# A nanobody on an FKBP-type prolyl isomerase

The surface this nanobody covers is an aromatic hollow, formed by strands and short helices and bordered by glycine-rich loops. It belongs to an FKBP-type peptidyl-prolyl cis-trans isomerase from Spirochaetales. All structures and binding outcomes here are computed predictions, not experimental measurements.

Target sequence: GTGTKVQAGNTVSVNYKGMFLNGEVFDASDFHGGPFQFQAGAGRVIPGWDQMVLDMKKGEKRIAVLPPELAYGERGAGGVIPPNAFLVFEMELVAIK

Starting nanobody: QVQLVESGGGLVQPGGSLRLSCVDSRSSFSFVSRNWYRQAPGKERELVAALIGRGGTKYADSVKGRFTISRDNAKNTVYLQMRDLKPEDTAVYYCNLVPFLYNDDDPWGQGTQVTVSS

Predicted starting complex, target first:
Amino acid sequence: GTGTKVQAGNTVSVNYKGMFLNGEVFDASDFHGGPFQFQAGAGRVIPGWDQMVLDMKKGEKRIAVLPPELAYGERGAGGVIPPNAFLVFEMELVAIK
Amino acid sequence: QVQLVESGGGLVQPGGSLRLSCVDSRSSFSFVSRNWYRQAPGKERELVAALIGRGGTKYADSVKGRFTISRDNAKNTVYLQMRDLKPEDTAVYYCNLVPFLYNDDDPWGQGTQVTVSS
């Protein structure tokens, strides 16, 4: 993207698709009817998401593979994400603030 | 306080069907997975089915093809339709909300007992 760069503390809106390494989708913003909003750099989301958005500009699309220490770690999530999972996220930063 | 109320359990013969219901008194939760779990005596609670928003589903291998998770948004109710029930499906069934992206804790409900016996 060529737009405004994200700063820590900004509220960002993102479209996303979360997948396992085999391409199976476990979550997507489309499943929820629109983009997800969160405060960048506030530790409210998995660490890899804060790292991604703080390096992004409005309108930018990015794909990243997150190791478990930047995602859900040894615990996983709700029995849907297994322990120690590497995850692939596609993310589009659609709005800042 | 969030309140999840499971219902619909009972005693059923092998091969039978039940539909479990879970009412969430708060209607506004978004970006959560709505999950059913079960716990047999002496075993750990295990995921049975997950409904991730309107589009994503995940099922335990042991129930694929037999159980279906769904939601009625107007009633804030998640259903688990169970068909072709087997004795190994005997357990207390619980529903819960799992926020993948935000930390938000829902307490476990009391669950609903499903007993499959001949």

Numbering runs sequentially along each chain, without an antibody scheme. Both chains have a Phe31, so keep an eye on whose it is. Every substitution is in the binder, and each mutant is compared with the reference, the best design so far, beginning with the starting nanobody.

## 1. Leu101→Gly

The Leu101→Gly substitution severely compromises predicted affinity. In the reference, this CDR3 leucine nestles among the target's Tyr16, Phe36 and Trp49. Glycine has no side chain to offer these rings and loosens the backbone, which may be why no reliable binding mode emerges.

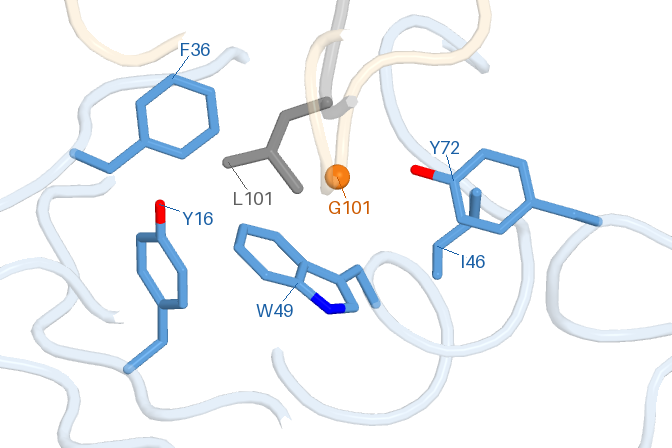
Leu101→Gly near target Tyr16, Phe36 and Trp49, with the old side chain in gray, the new in orange and target residues in blue. These views use one predicted model apiece and draw its polar contacts as dashes; the discussion ignores those that don't recur across predictions.

## 2. Gly53→Pro

Following Gly53→Pro, predicted affinity falls far below the reference. Gly53, in CDR2, only grazes the target's Phe31 and His32, yet the mutant cannot be placed with confidence. Proline adds bulk and restricts the backbone, so the loop may need glycine's small size or conformational freedom.

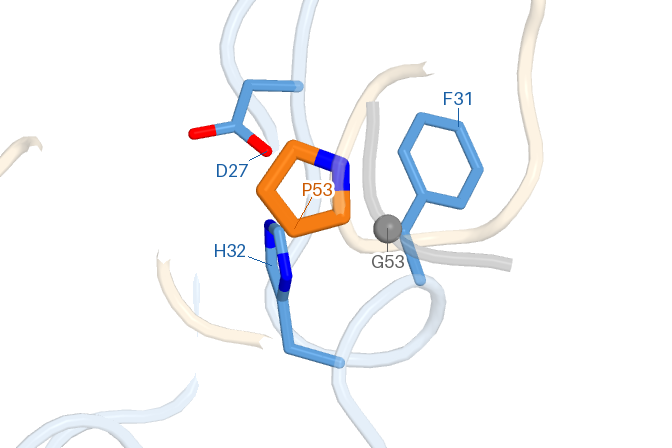
Gly53→Pro laid onto the reference pose, beside target Asp27, Phe31 and His32.

## 3. Arg54→Ser

With Arg54→Ser, modelled binding is greatly diminished. This CDR2 residue makes a main-chain hydrogen bond with the backbone of the target's Phe31, and the mutant's position on the target is uncertain. Serine could in principle make the same bond, so that contact alone does not explain the loss.

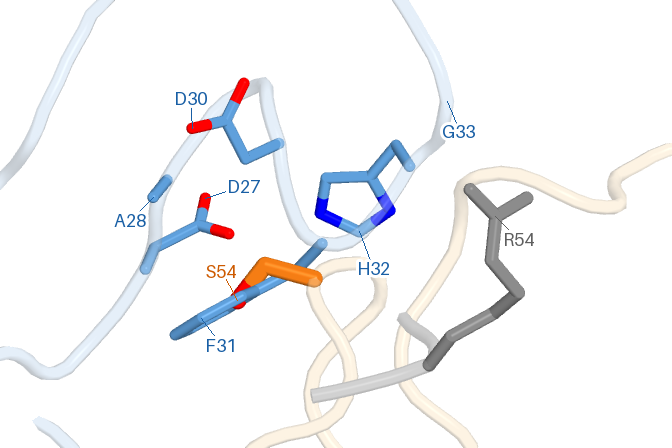
Arg54→Ser laid onto the reference pose, near target Asp30, Phe31 and His32.

## 4. Phe31→Leu and Gly55→Ala

If Phe31→Leu and Gly55→Ala are introduced together, the target is expected to find a much looser partner. The binder's Phe31, in CDR1, lies against target Tyr16, His32, Pro35 and Phe36, while Gly55, in CDR2, just brushes the target's Phe31. No dependable pose remains. Losing the flat ring is a plausible cause, but the substitutions are not tested separately.

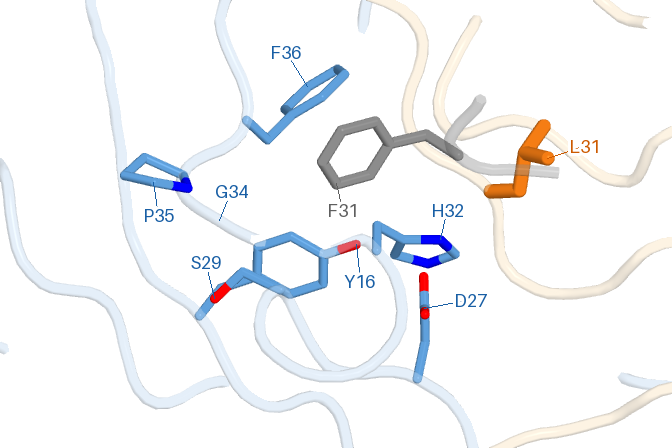
Phe31→Leu among target Tyr16, His32, Pro35 and Phe36.

## 5. Gly56→Glu

The Gly56→Glu substitution sharply weakens predicted affinity. Gly56, in CDR2, has only a glancing contact with the target's Phe31, and the mutant finds no convincing pose. The target's Asp27 is nearby, so repulsion between the carboxylates may be responsible.

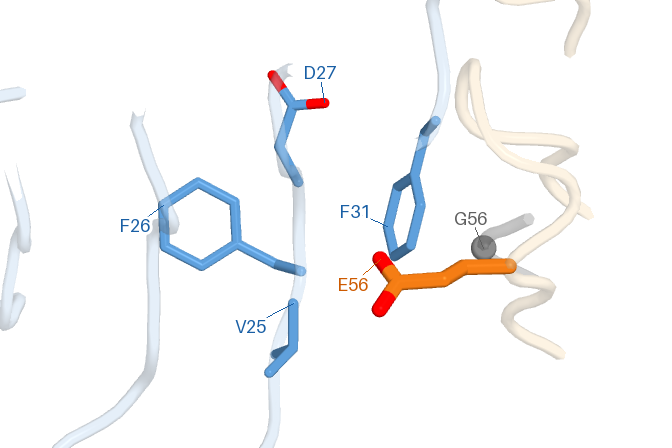
Gly56→Glu laid onto the reference pose, near target Val25, Asp27 and Phe31.

## 6. Gly56→Lys

Following Gly56→Lys, computed affinity increases, and this mutant becomes the reference. Lysine rests against the target's Phe31, which glycine only skimmed, while binder Ile52 loses touch with that ring. In CDR3, Asn103 gains hydrogen bonds to the backbone of target Gly43 and Val45.

Glutamate and lysine are both long, so their opposite outcomes suggest that charge matters. A positive side chain may suit this acidic edge of the target, although Lys56 forms no salt bridge.

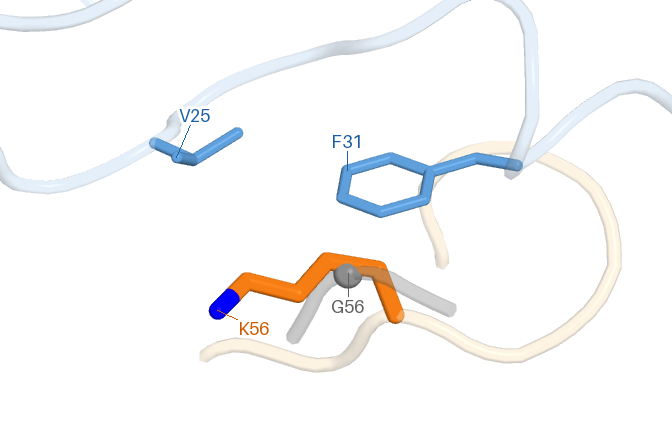
Gly56→Lys beside target Val25 and Phe31.

## 7. Phe31→Arg

With Phe31→Arg, predicted binding is diminished. Arginine still lies against target His32 and Phe36 and hydrogen-bonds to the backbone of Gly34 and Pro35, but it gives up the packing against Tyr16 and Pro35. The binder's backbone bond to target Tyr72 also shifts from Phe100 to Leu101. The new polar contacts apparently do not repay the loss of the ring.

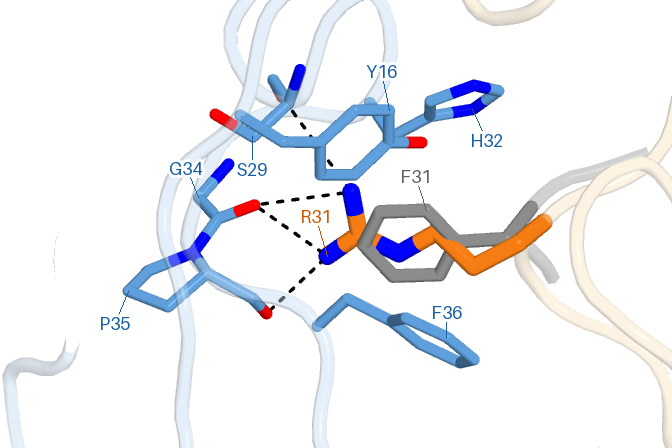
Phe31→Arg near target Tyr16, His32, Gly34, Pro35 and Phe36.

## 8. Gly55→Val and Pro99→Arg

Combining Gly55→Val with Pro99→Arg gives the target a tighter predicted partner, and both join Lys56 in the reference. Neither position held a persistent contact beforehand. Now Val55 just brushes the target's Phe31, Arg99 in CDR3 still has no lasting partner, and binder Asn103 loses its bonds to target Gly43 and Val45. These contacts do not explain the gain, and neither substitution can be credited alone.

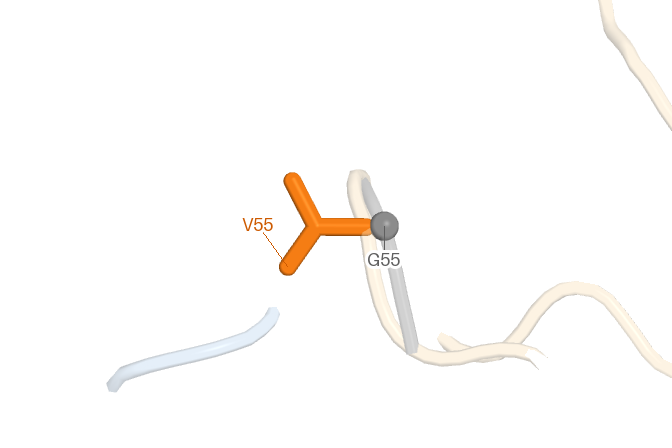
Gly55→Val, with no target residue close enough to draw.

## 9. Lys58→Phe

The Lys58→Phe substitution leaves predicted affinity about the same, and the reference keeps lysine. This CDR2 position goes from grazing target Val80 to sitting against both Val80 and Phe26. Binder Asn35 and Lys56 also gain hydrogen bonds to the target backbone, at Gly78 and Val25 respectively. The extra contact brings no clear benefit, perhaps because it is peripheral.

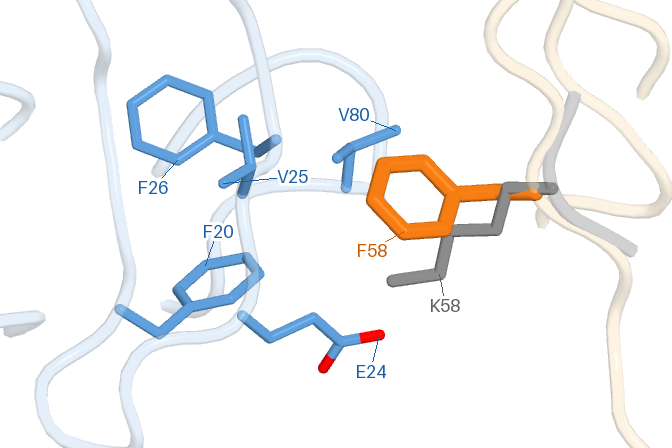
Lys58→Phe near target Glu24, Phe26 and Val80.

## 10. Phe31→Met

Following Phe31→Met, modelled affinity decreases. Methionine keeps the contacts with target Tyr16, His32 and Phe36 but loses Pro35, while binder Leu101 newly reaches target Phe89. Hydrophobicity alone seems insufficient here: a flexible chain probably fits this surface less well than a rigid, flat ring.

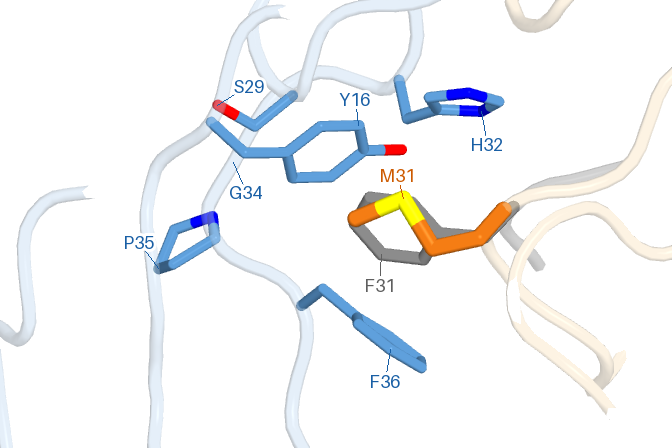
Phe31→Met among target Tyr16, His32, Pro35 and Phe36.

## 11. Val98→Asp

With Val98→Asp, predicted binding is greatly diminished. The CDR3 valine lies against target Gly78, whereas aspartate hydrogen-bonds to that residue's backbone, and framework Tyr37 gains a bond to the backbone of target Gly79. Stripping water from a carboxylate beside this uncharged loop probably costs more than those bonds return.

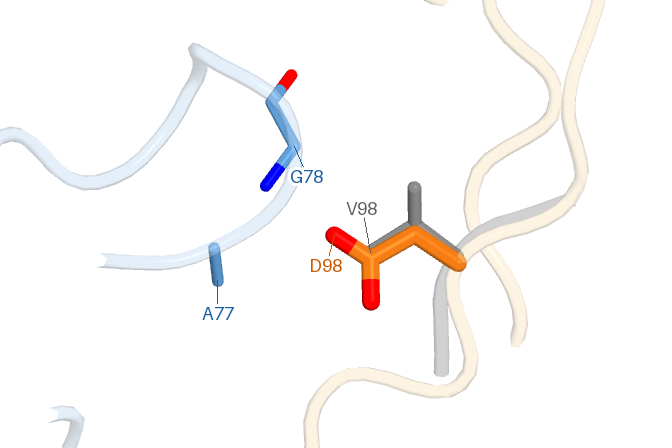
Val98→Asp beside target Ala77 and Gly78.

## 12. Phe31→Met and Gly53→Ala

Pairing Phe31→Met with Gly53→Ala is expected to make the binder a far looser partner. Met31 again misses target Pro35, though its backbone now bonds to His32. Ala53 presses on the target's Phe31 and His32, which glycine only grazed, and binder Arg54 loses its main-chain bond to that phenylalanine. Binder Phe100 also loses target Ala77 and cedes its Tyr72 bond to Leu101.

Met31 alone costs less against the same reference, so the added methyl group at 53 appears to do further harm, possibly by displacing CDR2.

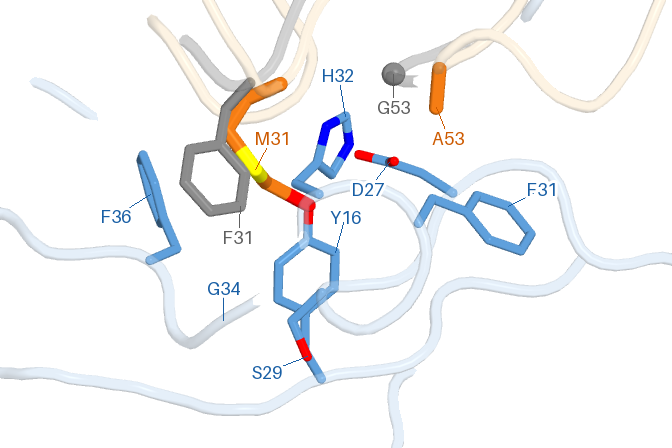
Phe31→Met and Gly53→Ala near target Tyr16, Phe31, His32 and Phe36.

## 13. Ile52→Lys and Arg54→Leu

Together, Ile52→Lys and Arg54→Leu compromise predicted affinity. In CDR2, Ile52 sits against target Asp27, whereas lysine bonds to the backbone of target Phe26 and leans on target Phe31. Leu54 retains both arginine's main-chain bond to that Phe31 and its contact with His32. Binder Lys58 even gains a salt bridge to target Glu24. The lost Asp27 contact or the missing arginine could be at fault, but this pair cannot tell us which.

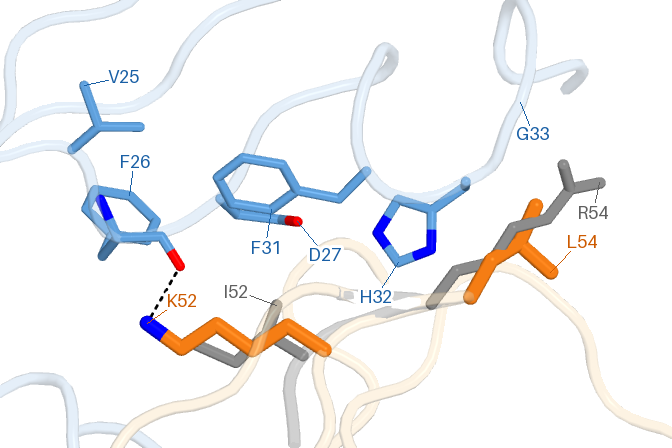
Ile52→Lys and Arg54→Leu near target Phe26, Asp27, Phe31 and His32.

## 14. Ile52→Ala and Phe100→Trp

Following Ile52→Ala and Phe100→Trp, computed affinity drops steeply. Alanine trades isoleucine's firm contact with target Asp27 for faint ones with Phe26, Asp27, Phe31 and His32. In CDR3, Trp100 keeps phenylalanine's partners, target Asp27, Ala77, Val80 and Ile81, along with the backbone bond to Tyr72. A gap at 52 or crowding by the larger ring could each contribute.

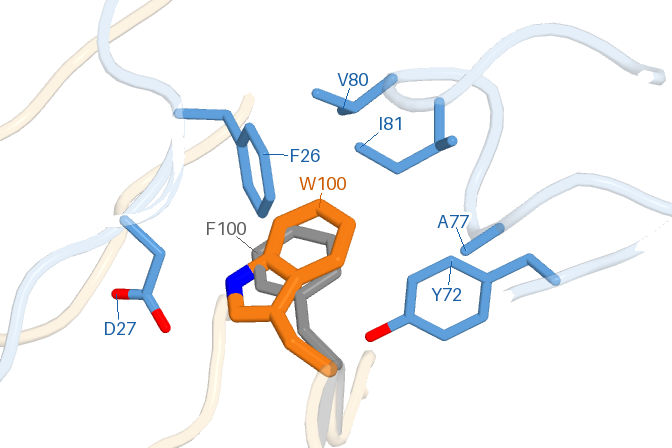
Phe100→Trp among target Asp27, Tyr72, Ala77, Val80 and Ile81.

## 15. Leu101→Asp

With Leu101→Asp, modelled binding is diminished. Leucine contacts target Tyr16, Phe36 and Trp49 and makes a main-chain bond with Ile46. Aspartate loses all of this and merely skims Arg44, and the binder's neighboring Tyr102 comes away from target Phe36. Together with the glycine mutant, this suggests that the aromatic hollow needs a nonpolar side chain to fill it.

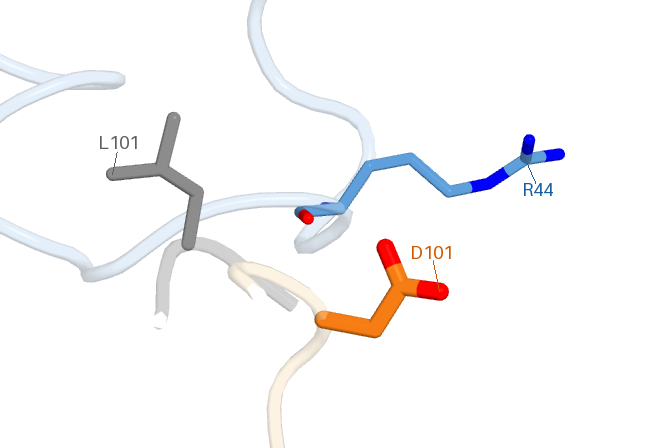
Leu101→Asp near target Arg44, with the old binder laid onto the new pose.

## 16. Phe31→Arg

Introducing Phe31→Arg into the present reference, which carries Val55 and Arg99, gives a much looser predicted partner. As before, arginine keeps target His32 and Phe36 and exchanges packing against Tyr16 and Pro35 for bonds to the Gly34 and Pro35 backbone. The bond to target Tyr72 again moves from binder Phe100 to Leu101. The repeated loss supports a preference for the ring, though the contacts do not explain why the penalty is larger now.

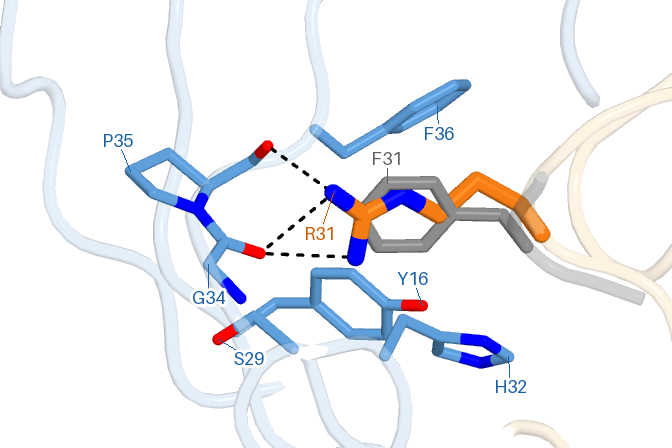
Phe31→Arg in the later reference, near target Tyr16, His32, Gly34, Pro35 and Phe36.

## 17. Phe31→Lys and Phe100→Arg

The combination of Phe31→Lys and Phe100→Arg severely compromises predicted affinity. In the reference, one ring lies against target Tyr16, His32, Pro35 and Phe36, and the other against Asp27, Ala77, Val80 and Ile81. With both replaced, no trustworthy pose is found. Flexible, charged chains probably suit these largely nonpolar patches poorly, but the blame cannot be divided.

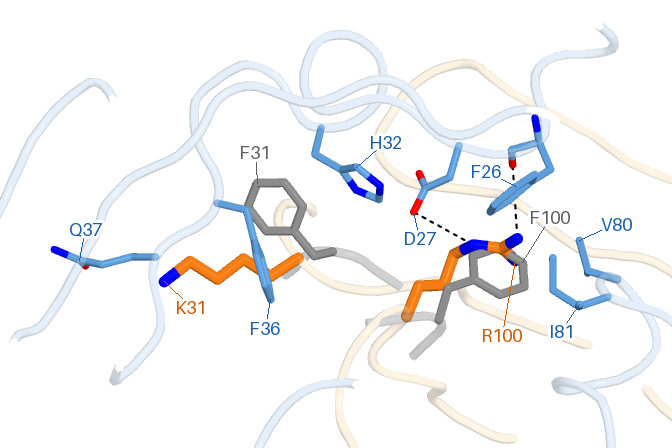
Phe31→Lys and Phe100→Arg near target Asp27, His32, Phe36, Val80 and Ile81.

## 18. Asp106→Ser

Following Asp106→Ser, predicted affinity increases greatly, and serine is carried into the reference. Neither side chain at this CDR3 position makes lasting contact with the target, and the binder's adjacent Asp105 actually loses a salt bridge to target Arg75. The contacts therefore offer no explanation. One possibility is that removing a charge from a run of aspartates eases repulsion within the loop.

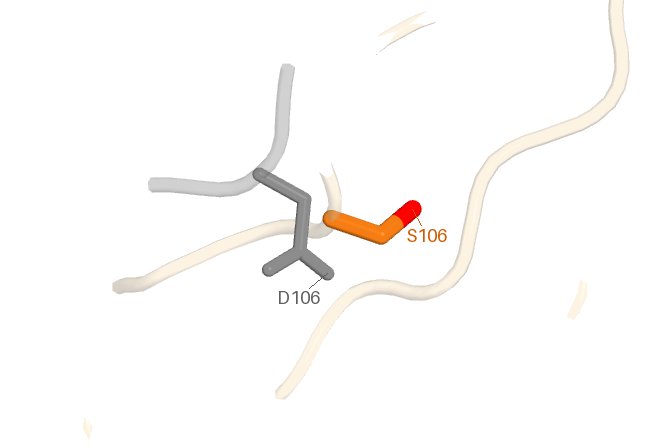
Asp106→Ser, with no target residue close enough to draw.

## 19. Gly53→Ser

With Gly53→Ser, computed binding is diminished. Serine bears on the target's Phe31, which glycine only grazed, while binder Arg54 loses both its main-chain bond to that residue and its contact with target His32. This echoes alanine and is consistent with proline: even a small side chain here seems to unseat the loop.

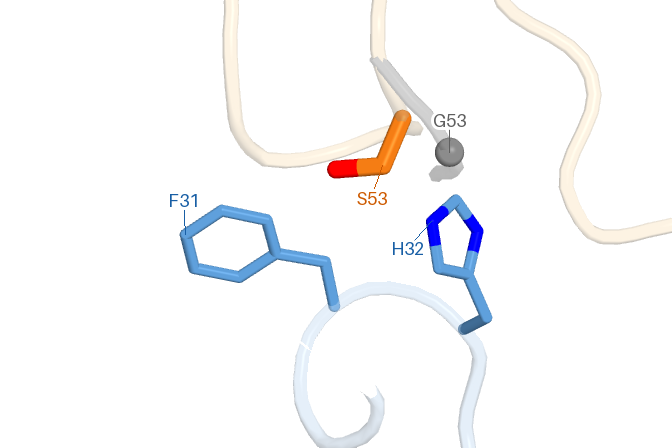
Gly53→Ser beside target Phe31 and His32.

## What this target wants from a binder

The best design is mutant 18, carrying Gly55→Val, Gly56→Lys, Pro99→Arg and Asp106→Ser. Its interface is modelled with confidence, and it is predicted to bind far better than the starting nanobody.

Final nanobody: QVQLVESGGGLVQPGGSLRLSCVDSRSSFSFVSRNWYRQAPGKERELVAALIGRVKTKYADSVKGRFTISRDNAKNTVYLQMRDLKPEDTAVYYCNLVRFLYNDDSPWGQGTQVTVSS

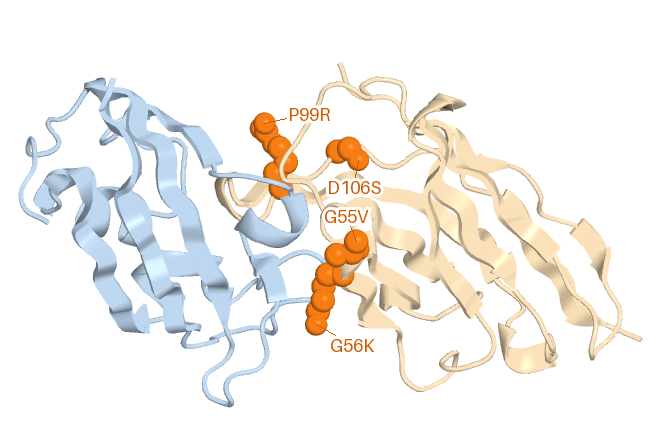
The final complex, with the target in pale blue, the binder in pale orange and side chains that differ from the start as orange spheres.

The predictions favor keeping the binder's nonpolar core: a flat Phe31 against target Tyr16, His32, Pro35 and Phe36, Leu101 in the hollow beside Trp49, and an uncharged Val98 against Gly78. Binder Phe100 and Ile52 also look worth keeping, although they are only changed in pairs. Framework Tyr37 and Leu47 support the target's Gly78–Val80 loop and remain untested.

In CDR2, the predictions favor glycine at 53, arginine rather than serine at 54, and lysine rather than glycine or glutamate at 56, while 58 accepts lysine or phenylalanine. Beyond the core, they favor serine over aspartate at 106, and Val55 with Arg99 as a pair, for reasons the contacts do not reveal.

They argue against putting charge into the nonpolar contacts, giving position 53 a side chain, or trading close packing for new hydrogen bonds.